Side-chain replacements in a minibinder against an S1 motif protein

The target was an S1 motif domain-containing protein from Actinomycetes. Its binding site combined a helix bearing a tryptophan and two glutamates, strands with aliphatic and aromatic side chains, and neighbouring loops.

Target sequence: MDVVVEVGGWEHECCGDAIERNQLVDVRCIRYVGPDGLLRLAESRHGGLDVPADQRIRGRVTEIRVVQAGGVTQAVLRVPSGQALRGFGDDDDGHLEDPWTGDVVPSATSEFLVTVRTSRR

Starting minibinder, 93 residues: SVYSGKATLDLFRLQGLLEHIKENKEKFKPKFVKKLIEGAKEVIEDLKEALKEAKEDKELYARKIAEAEEVLKEYIELLKEVKEAQREKKRRQ

Modelled complex:
């Protein structure tokens, strides 16, 4: 079962680790209703995570997309660490790459959609 | 419960980040704290809009606005502390 998790924004820029395709992840998420009325999952590391909408998502990352201007998404190879996105990464310069071509993907945001394949049995 | 879950979620996020940055001031640039200050202002405006439209739970929204305004004040003070921490870090280098 594939689940899409929003990763990015202030919490990721603060303190997020890099996320790569095929990585096993275990993320705490909060559910909220988006402006389109659909339920969304957002990773949250620092907020009061004992709220009723709390959900843990465990599985393998199968796809990563960056959110661009106008809400259009584009496939990328990884989510850079928050440190790299802020310009402090020693081993990670924060650039984004197309997973197929290797071309640099210009980032309009620090917001990512991470697809996680769960194996809940 | 909260009609606009995004604004309440963002307030909780700002509260957690406030405590984290207070404990790790040297690791953050003033520019990042300024970004959070702008975020807090946006949360306040979003909560005020939700209060205007609420038929119920107006006291909840009013309480959240007061909390967000206090968080904004704390971030403004934190900006000064992060600037000082950056100056101290440069002197040690």
């Amino acid at each position: 079962m594939d689940v899409v998790v929003e990763v990015g924004g202030w919490e990721h820029e603060c303190c997020g680790d890099a996320i790569e395709r095929n990585q096993l992840v275990d993320v705490r998420c909060i559910r909220y209703v988006g402006p389109d009325g659909l339920l969304r999952l957002a990773e949250s590391r620092h907020g009061g995570l004992d709220v009723p909408a709390d959900q843990r998502i465990r599985g393998r990352v199968t796809e990563i997309r960056v959110v661009q201007a106008g809400g259009v998404t584009q496939a990328v190879l990884r989510v850079p660490s928050g440190q790299a996105l802020r310009g402090f990464g020693d081993d990670d310069d924060g650039h984004l790459e197309d997973p197929w071509t290797g071309d640099v993907v210009p980032s309009a945001t620090s917001e990512f959609l991470v697809t996680v394949r769960t194996s809940r049995r | 419960s909260v009609y606009s879950g995004k604004a309440t979620l963002d307030l909780f996020r700002l509260q957690g980040l406030l405590e984290h940055i207070k404990e790790n001031k040297e690791k953050f640039k003033p520019k990042f704290v300024k970004k959070l200050i702008e975020g807090a202002k946006e949360v306040i405006e979003d909560l005020k809009e939700a209060l205007k439209e609420a038929k119920e739970d107006k006291e909840l929204y009013a309480r959240k606005i007061a909390e967000a305004e206090e968080v904004l004040k704390e971030y403004i003070e934190l900006l000064k502390e992060v600037k000082e921490a950056q100056r101290e870090k440069k002197r040690r280098q």

All structures and binding effects described here were computed, not measured.

The binder's first helix ran from target Ile30 and Tyr32 past Trp10 and Glu11 to His46, while its second helix met Trp10, Glu13, Cys14 and Arg86. Below, spelled-out residues belong to the binder and three-letter names to the target. Each design was made from the current lead, initially the starting sequence, and only improvements were carried forward.

Design 1 changed lysine 6 to leucine, leucine 9 to methionine and phenylalanine 32 to tyrosine. The lysine had rested on Tyr32, the leucine on Ile30 and Tyr32, and the phenylalanine on Glu13, Cys14 and Arg86. The replacements left the predicted hold looser. Tyrosine 32 hydrogen-bonded to the Trp10 backbone but left Glu13, and leucine 17 lost Glu11, so the new bond may not have repaid the lost packing.

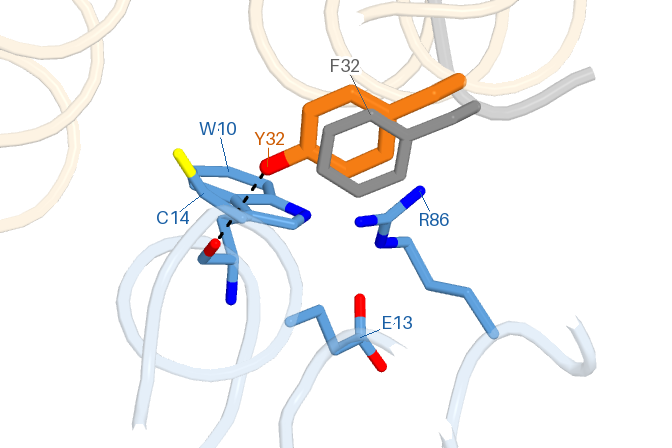
Phenylalanine 32 (gray) to tyrosine (orange), with target Trp10, Glu13, Cys14 and Arg86 in blue. In every panel, a dashed line is a polar contact in that particular model; the text counts only contacts that most of the models share.

Design 2 repeated phenylalanine 32 to tyrosine, adding aspartate 10 to leucine and lysine 35 to arginine. The aspartate had lain against Trp10, and the lysine had formed a salt bridge with Glu13. In the model, this binder underperformed the current lead. Both contacts survived, but the tyrosine made the same trade as before, leaving it a plausible though unproven cause.

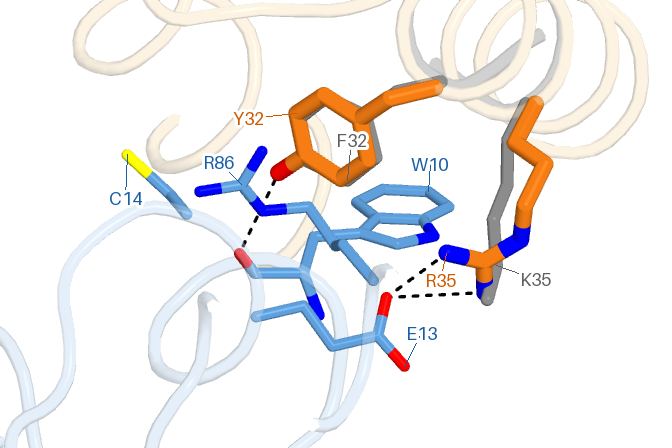
Phenylalanine 32 to tyrosine and lysine 35 to arginine, with target Trp10, Glu13, Cys14 and Arg86.

Design 3 changed aspartate 10 to methionine, phenylalanine 12 to arginine and leucine 14 to histidine. Positions 10 and 14 had touched Trp10, and position 12 Gly47 and Val51. Predicted engagement waned sharply, and the binder could not be placed reliably. A polar histidine may have suited the tryptophan ring poorly, although any of the three could have been responsible.

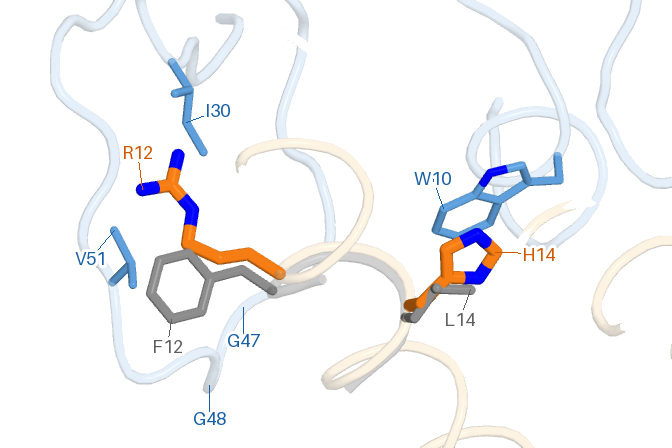
Phenylalanine 12 to arginine and leucine 14 to histidine, with target Trp10, Gly47 and Val51.

Design 4 changed leucine 9 to isoleucine beside Ile30 and Tyr32, phenylalanine 12 to valine beside Gly47 and Val51, and arginine 13 to lysine. The arginine had paired with Glu11 and hydrogen-bonded to the Glu43 backbone. The modelled complex was more stable, and this became the current lead. Isoleucine kept both partners, valine only grazed the target, and lysine retained the Glu11 packing and backbone bond without the salt bridge. Glycine 5 gained a backbone hydrogen bond with Val33, suggesting that the smaller side chains together let the binder settle against that strand.

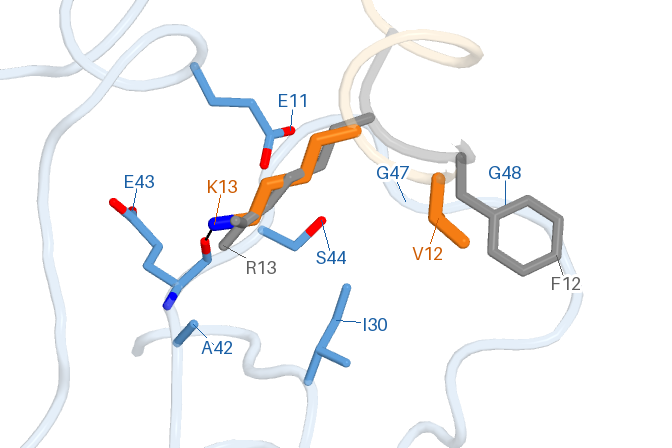
Arginine 13 to lysine and phenylalanine 12 to valine, with target Glu11, Ile30, Glu43 and Gly47.

Design 5 changed lysine 13 to arginine, leucine 14 to tryptophan and phenylalanine 32 to valine, altering contacts with Glu11 and Glu43, with Trp10, and around Cys14, respectively. The predicted hold became far looser, and no dependable arrangement emerged. Crowding at Trp10 and lost coverage of Cys14 were both possible causes.

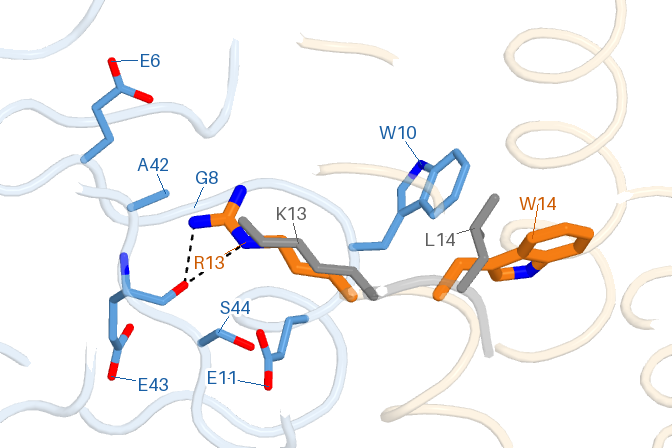
Lysine 13 to arginine and leucine 14 to tryptophan, with target Trp10, Glu11 and Glu43.

Design 6 changed lysine 13 to glycine, leucine 14 to tryptophan and histidine 20 to phenylalanine. The first two had faced Glu11 and Trp10, and the histidine had started against Cys15 and His46. The binder was predicted to underperform the current lead badly, and its position was uncertain. Removing the lysine's hydrogen bond while adding bulk next door may have spoiled the fit.

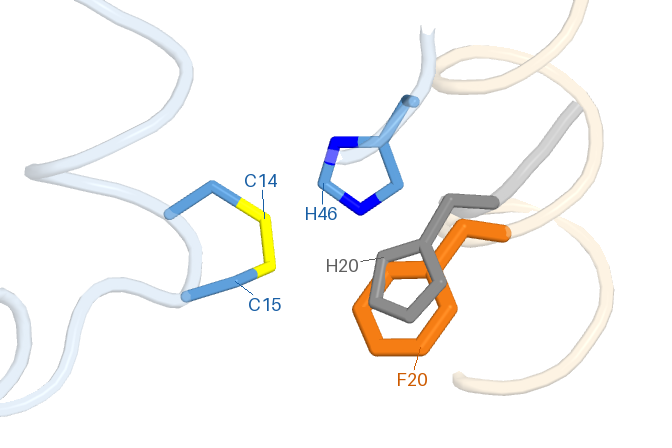
Histidine 20 to phenylalanine, overlaid on the earlier design's pose, with target Cys14, Cys15 and His46.

Design 7 changed only leucine 17 to tyrosine. The leucine had nestled among Trp10, Glu11, Cys14 and His46. Computed engagement fell steeply, leaving no trustworthy structure of the complex. This hollow probably had no room for a long, rigid ring tipped with a hydroxyl.

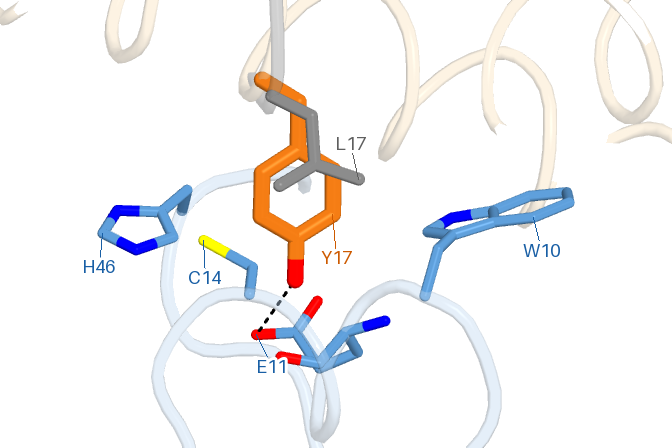
Leucine 17 to tyrosine, with target Trp10, Glu11, Cys14 and His46.

Design 8 changed valine 12 to glutamate, where the valine had brushed Ile30, Gly47 and Gly48. Following this replacement, the predicted complex was less stable. Lysine 13 gained a salt bridge with Glu11, but tyrosine 3 lost Tyr32. The glutamate lightly touched Asp50 and Val51, so repulsion from Asp50 may have contributed.

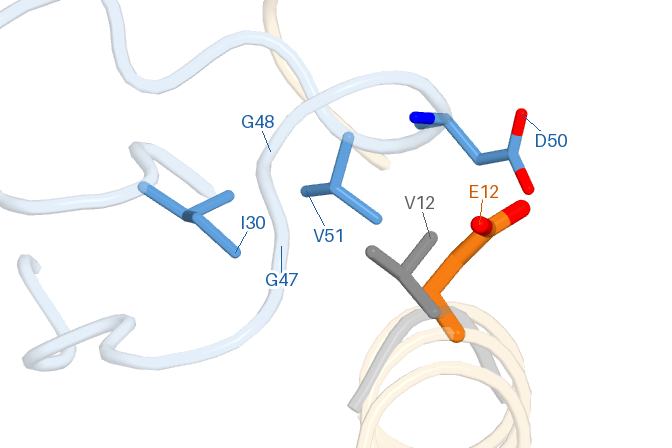
Valine 12 to glutamate, with target Ile30, Gly47, Asp50 and Val51.

Design 9 changed valine 12 to phenylalanine near Gly47, along with glycine 39 to methionine and valine 43 to methionine, both at the fringe of Trp10. The expected hold was much looser, with no reliable binding geometry. Since the starting design had accommodated phenylalanine 12, crowding by the methionines seemed the likelier explanation.

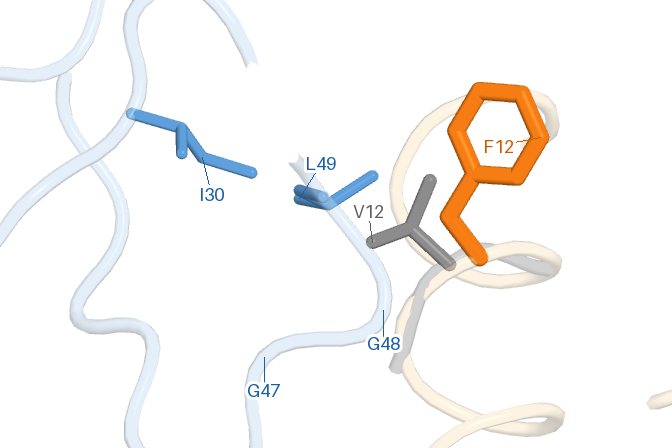
Valine 12 to phenylalanine, with target Ile30, Gly47, Gly48 and Leu49.

Design 10 changed valine 2 to tryptophan, valine 12 to aspartate and leucine 17 to phenylalanine. Valine 2 had lain on Arg31, Tyr32 and Leu39, valine 12 near Gly47, and leucine 17 in the hollow beside Trp10. The modelled binder fell far short of the current lead and could not be docked with confidence. This echoed the earlier acid at 12 and ring at 17, without separating their effects.

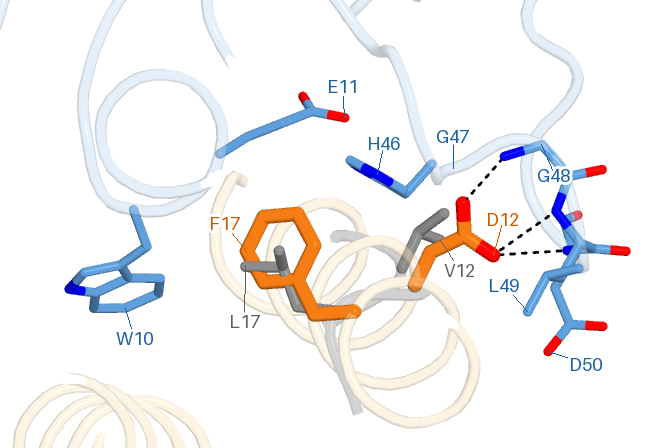
Valine 12 to aspartate and leucine 17 to phenylalanine, with target Trp10, Glu11, His46 and Asp50.

Design 11 changed aspartate 10 to serine, at a position resting on Trp10. Predicted engagement intensified, and this became the current lead. Serine still met Trp10, while lysines 6 and 13 gained salt bridges with Glu6 and Glu11, respectively. Removing a negative charge near these glutamates probably helped. In designs 2 and 3, the accompanying replacements could have masked that benefit.

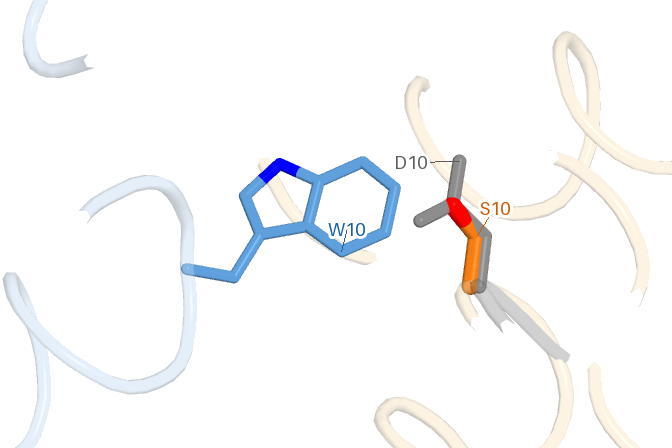
Aspartate 10 to serine, with target Trp10.

Design 12 changed tyrosine 3 to histidine, lysine 13 to tyrosine and glycine 16 to threonine. Tyrosine 3 had covered Ile30 and Tyr32 and paired its backbone with Arg31 and Val33. The lysine had held Glu11 and Glu43, and the glycine had skimmed His46 and Gly47. The computed complex was far less stable, and its contacts could not be assigned. Lost charge pairing or added bulk against the target loop might have been responsible.

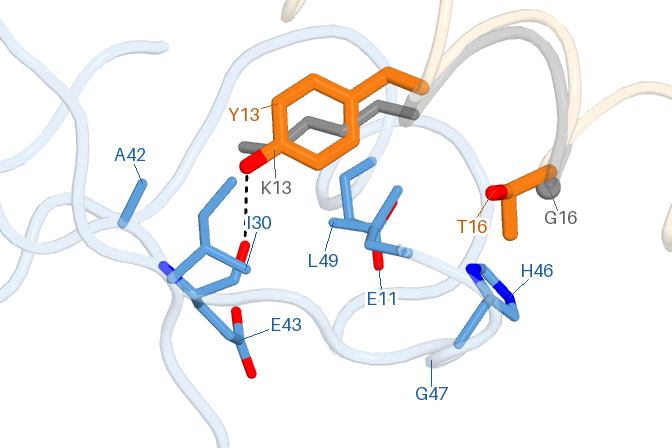
Lysine 13 to tyrosine and glycine 16 to threonine, with target Glu11, Glu43, His46 and Gly47.

Design 13 changed phenylalanine 28 to methionine, in a binder loop where the ring had leaned on Cys14. This left the predicted hold about as it was, and the replacement was not kept. Methionine scarcely reached Cys14 and phenylalanine 32 lost Glu13, while tyrosine 3 gained Val51. The ring at 28 appeared dispensable.

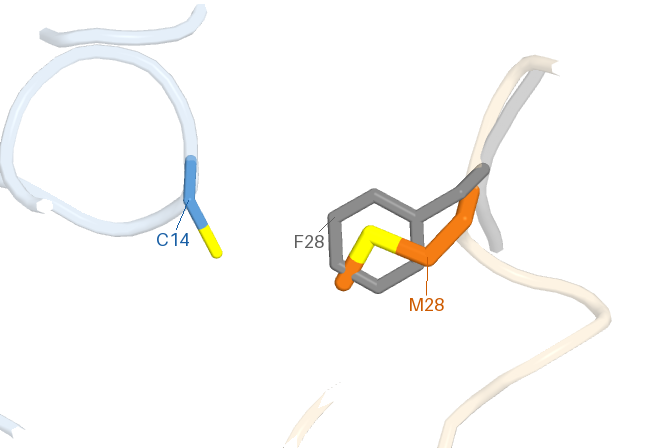
Phenylalanine 28 to methionine, with target Cys14.

Design 14 changed serine 1 to glutamine, lysine 6 to arginine and glycine 39 to tyrosine. The serine had grazed Arg31 and Gln55, the lysine had engaged Glu6 and Tyr32, and the glycine had just reached Trp10. The binder greatly underperformed the current lead in the prediction. Yet arginine added a salt bridge with Glu111 and a hydrogen bond to Tyr32, and tyrosine lay against Trp10. These gains did not explain the result, though leucine 17 lost Glu11, perhaps because bulk at 39 shifted the helices.

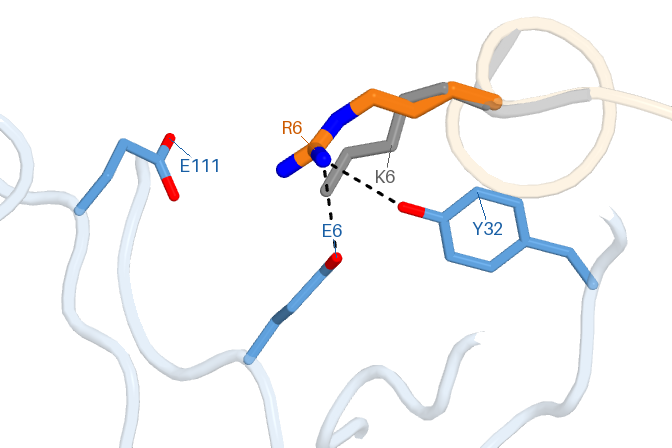
Lysine 6 to arginine, with target Glu6, Tyr32 and Glu111.

Design 15 changed serine 4 to phenylalanine at the edge of Val33, isoleucine 9 to leucine on Ile30 and Tyr32, and lysine 13 to arginine at Glu11 and Glu43. Modelled engagement waned greatly. Leucine kept its partners, but phenylalanine found no steady one, arginine made only glancing contacts, and valine 2 and tyrosine 3 lost part of their grip on the strands. With two replacements from design 4 reversed, the result hinted that isoleucine 9, lysine 13 or both had mattered there.

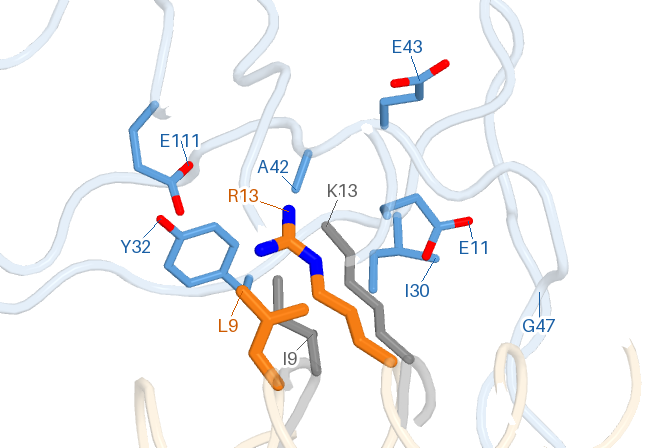
Lysine 13 to arginine and isoleucine 9 to leucine, with target Glu11, Ile30, Tyr32 and Glu43.

Design 16 changed lysine 35 to tyrosine, at the salt bridge with Glu13. The predicted complex was about equally stable, so the current lead stood. Tyrosine lay against Trp10 and Glu13 and hydrogen-bonded to the latter, and valine 43 closed on Trp10, while lysine 13 lost its salt bridge. Added packing apparently balanced lost charge pairing.

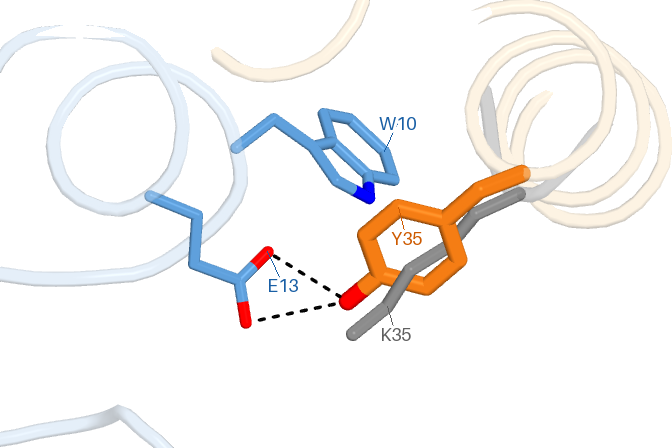
Lysine 35 to tyrosine, with target Trp10 and Glu13.

Design 17 changed serine 4 to lysine, threonine 8 to isoleucine and serine 10 to arginine. Serine 4 had brushed Val33, threonine 8 had lacked a steady partner, and serine 10 had met Trp10. The predicted hold was tighter, and all three passed into the current lead. Their contacts were unchanged, but valine 43 now sat against Trp10. Extra positive charge may have suited the acidic site, and arginine can lie flat on an aromatic ring, but no one replacement could be credited.

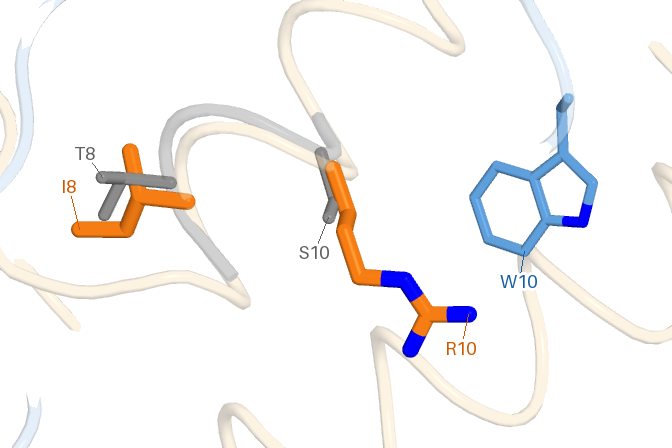
Serine 10 to arginine and threonine 8 to isoleucine, with target Trp10.

Design 18 changed only lysine 13 to glycine. The lysine had lain along Glu11 and bonded to the Glu43 backbone. Computed engagement dropped sharply. Glycine hardly reached Glu11, the bond disappeared, and valine 2 and tyrosine 3 lost strand contacts, despite some new packing elsewhere. The lysine thus appeared to anchor more than its immediate surroundings.

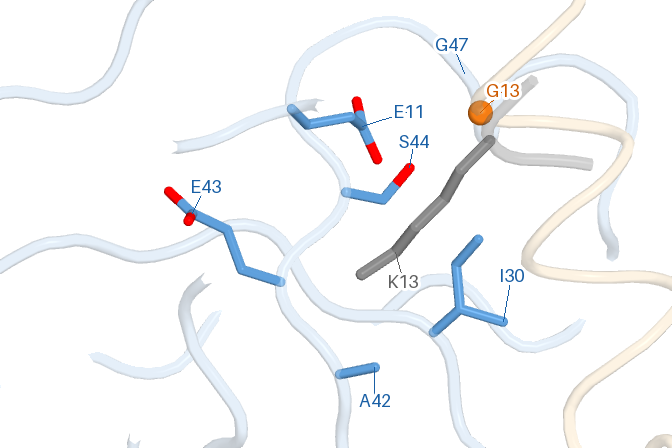
Lysine 13 to glycine, with target Glu11, Ala42, Glu43 and Ser44.

Design 19 changed leucine 14 to asparagine on Trp10, histidine 20 to arginine on His46, and phenylalanine 32 to tyrosine on Glu13, Cys14 and Arg86. The modelled complex was far less stable, with no credible placement of the binder. Loss of hydrophobic cover on Trp10 was a reasonable but untested explanation.

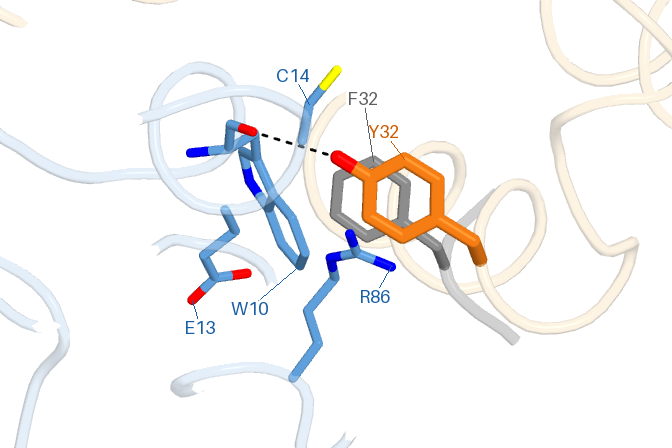
Phenylalanine 32 to tyrosine, with target Trp10, Glu13, Cys14 and Arg86.

Design 17 was the best overall, with a confidently modelled interface and far better predicted binding than the start. It carried lysine 4, isoleucine 8, isoleucine 9, arginine 10, valine 12 and lysine 13.

Final sequence: SVYKGKAIIRLVKLQGLLEHIKENKEKFKPKFVKKLIEGAKEVIEDLKEALKEAKEDKELYARKIAEAEEVLKEYIELLKEVKEAQREKKRRQ

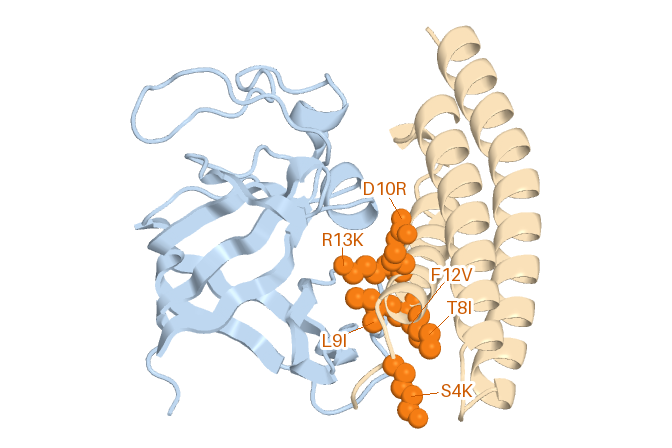
The final complex, with the target pale blue, the binder pale orange and side chains that differ from the start as orange spheres.

The predictions favored a binder that surrounded Trp10 with aliphatic side chains, namely leucines 14, 17 and 36 and valine 43, and reached Glu11 and the Glu43 backbone with lysine 13. Along the target's strands, valine 2, tyrosine 3, lysine 6 and isoleucine 9 gathered around Tyr32, while the backbone at positions 3 and 5 supplied hydrogen bonds. Phenylalanine 32 covered Glu13, Cys14 and Arg86. Position 10 fared better with serine or arginine than with aspartate, and a small valine sufficed at 12, while 28 tolerated methionine and 35 tyrosine.

Single replacements argued against glutamate at 12, glycine at 13 and tyrosine at 17. Less certainly, because they appeared only in combinations, the predictions also disfavored polar or bulky residues at 14, tyrosine at 32 and large side chains in place of glycine 39.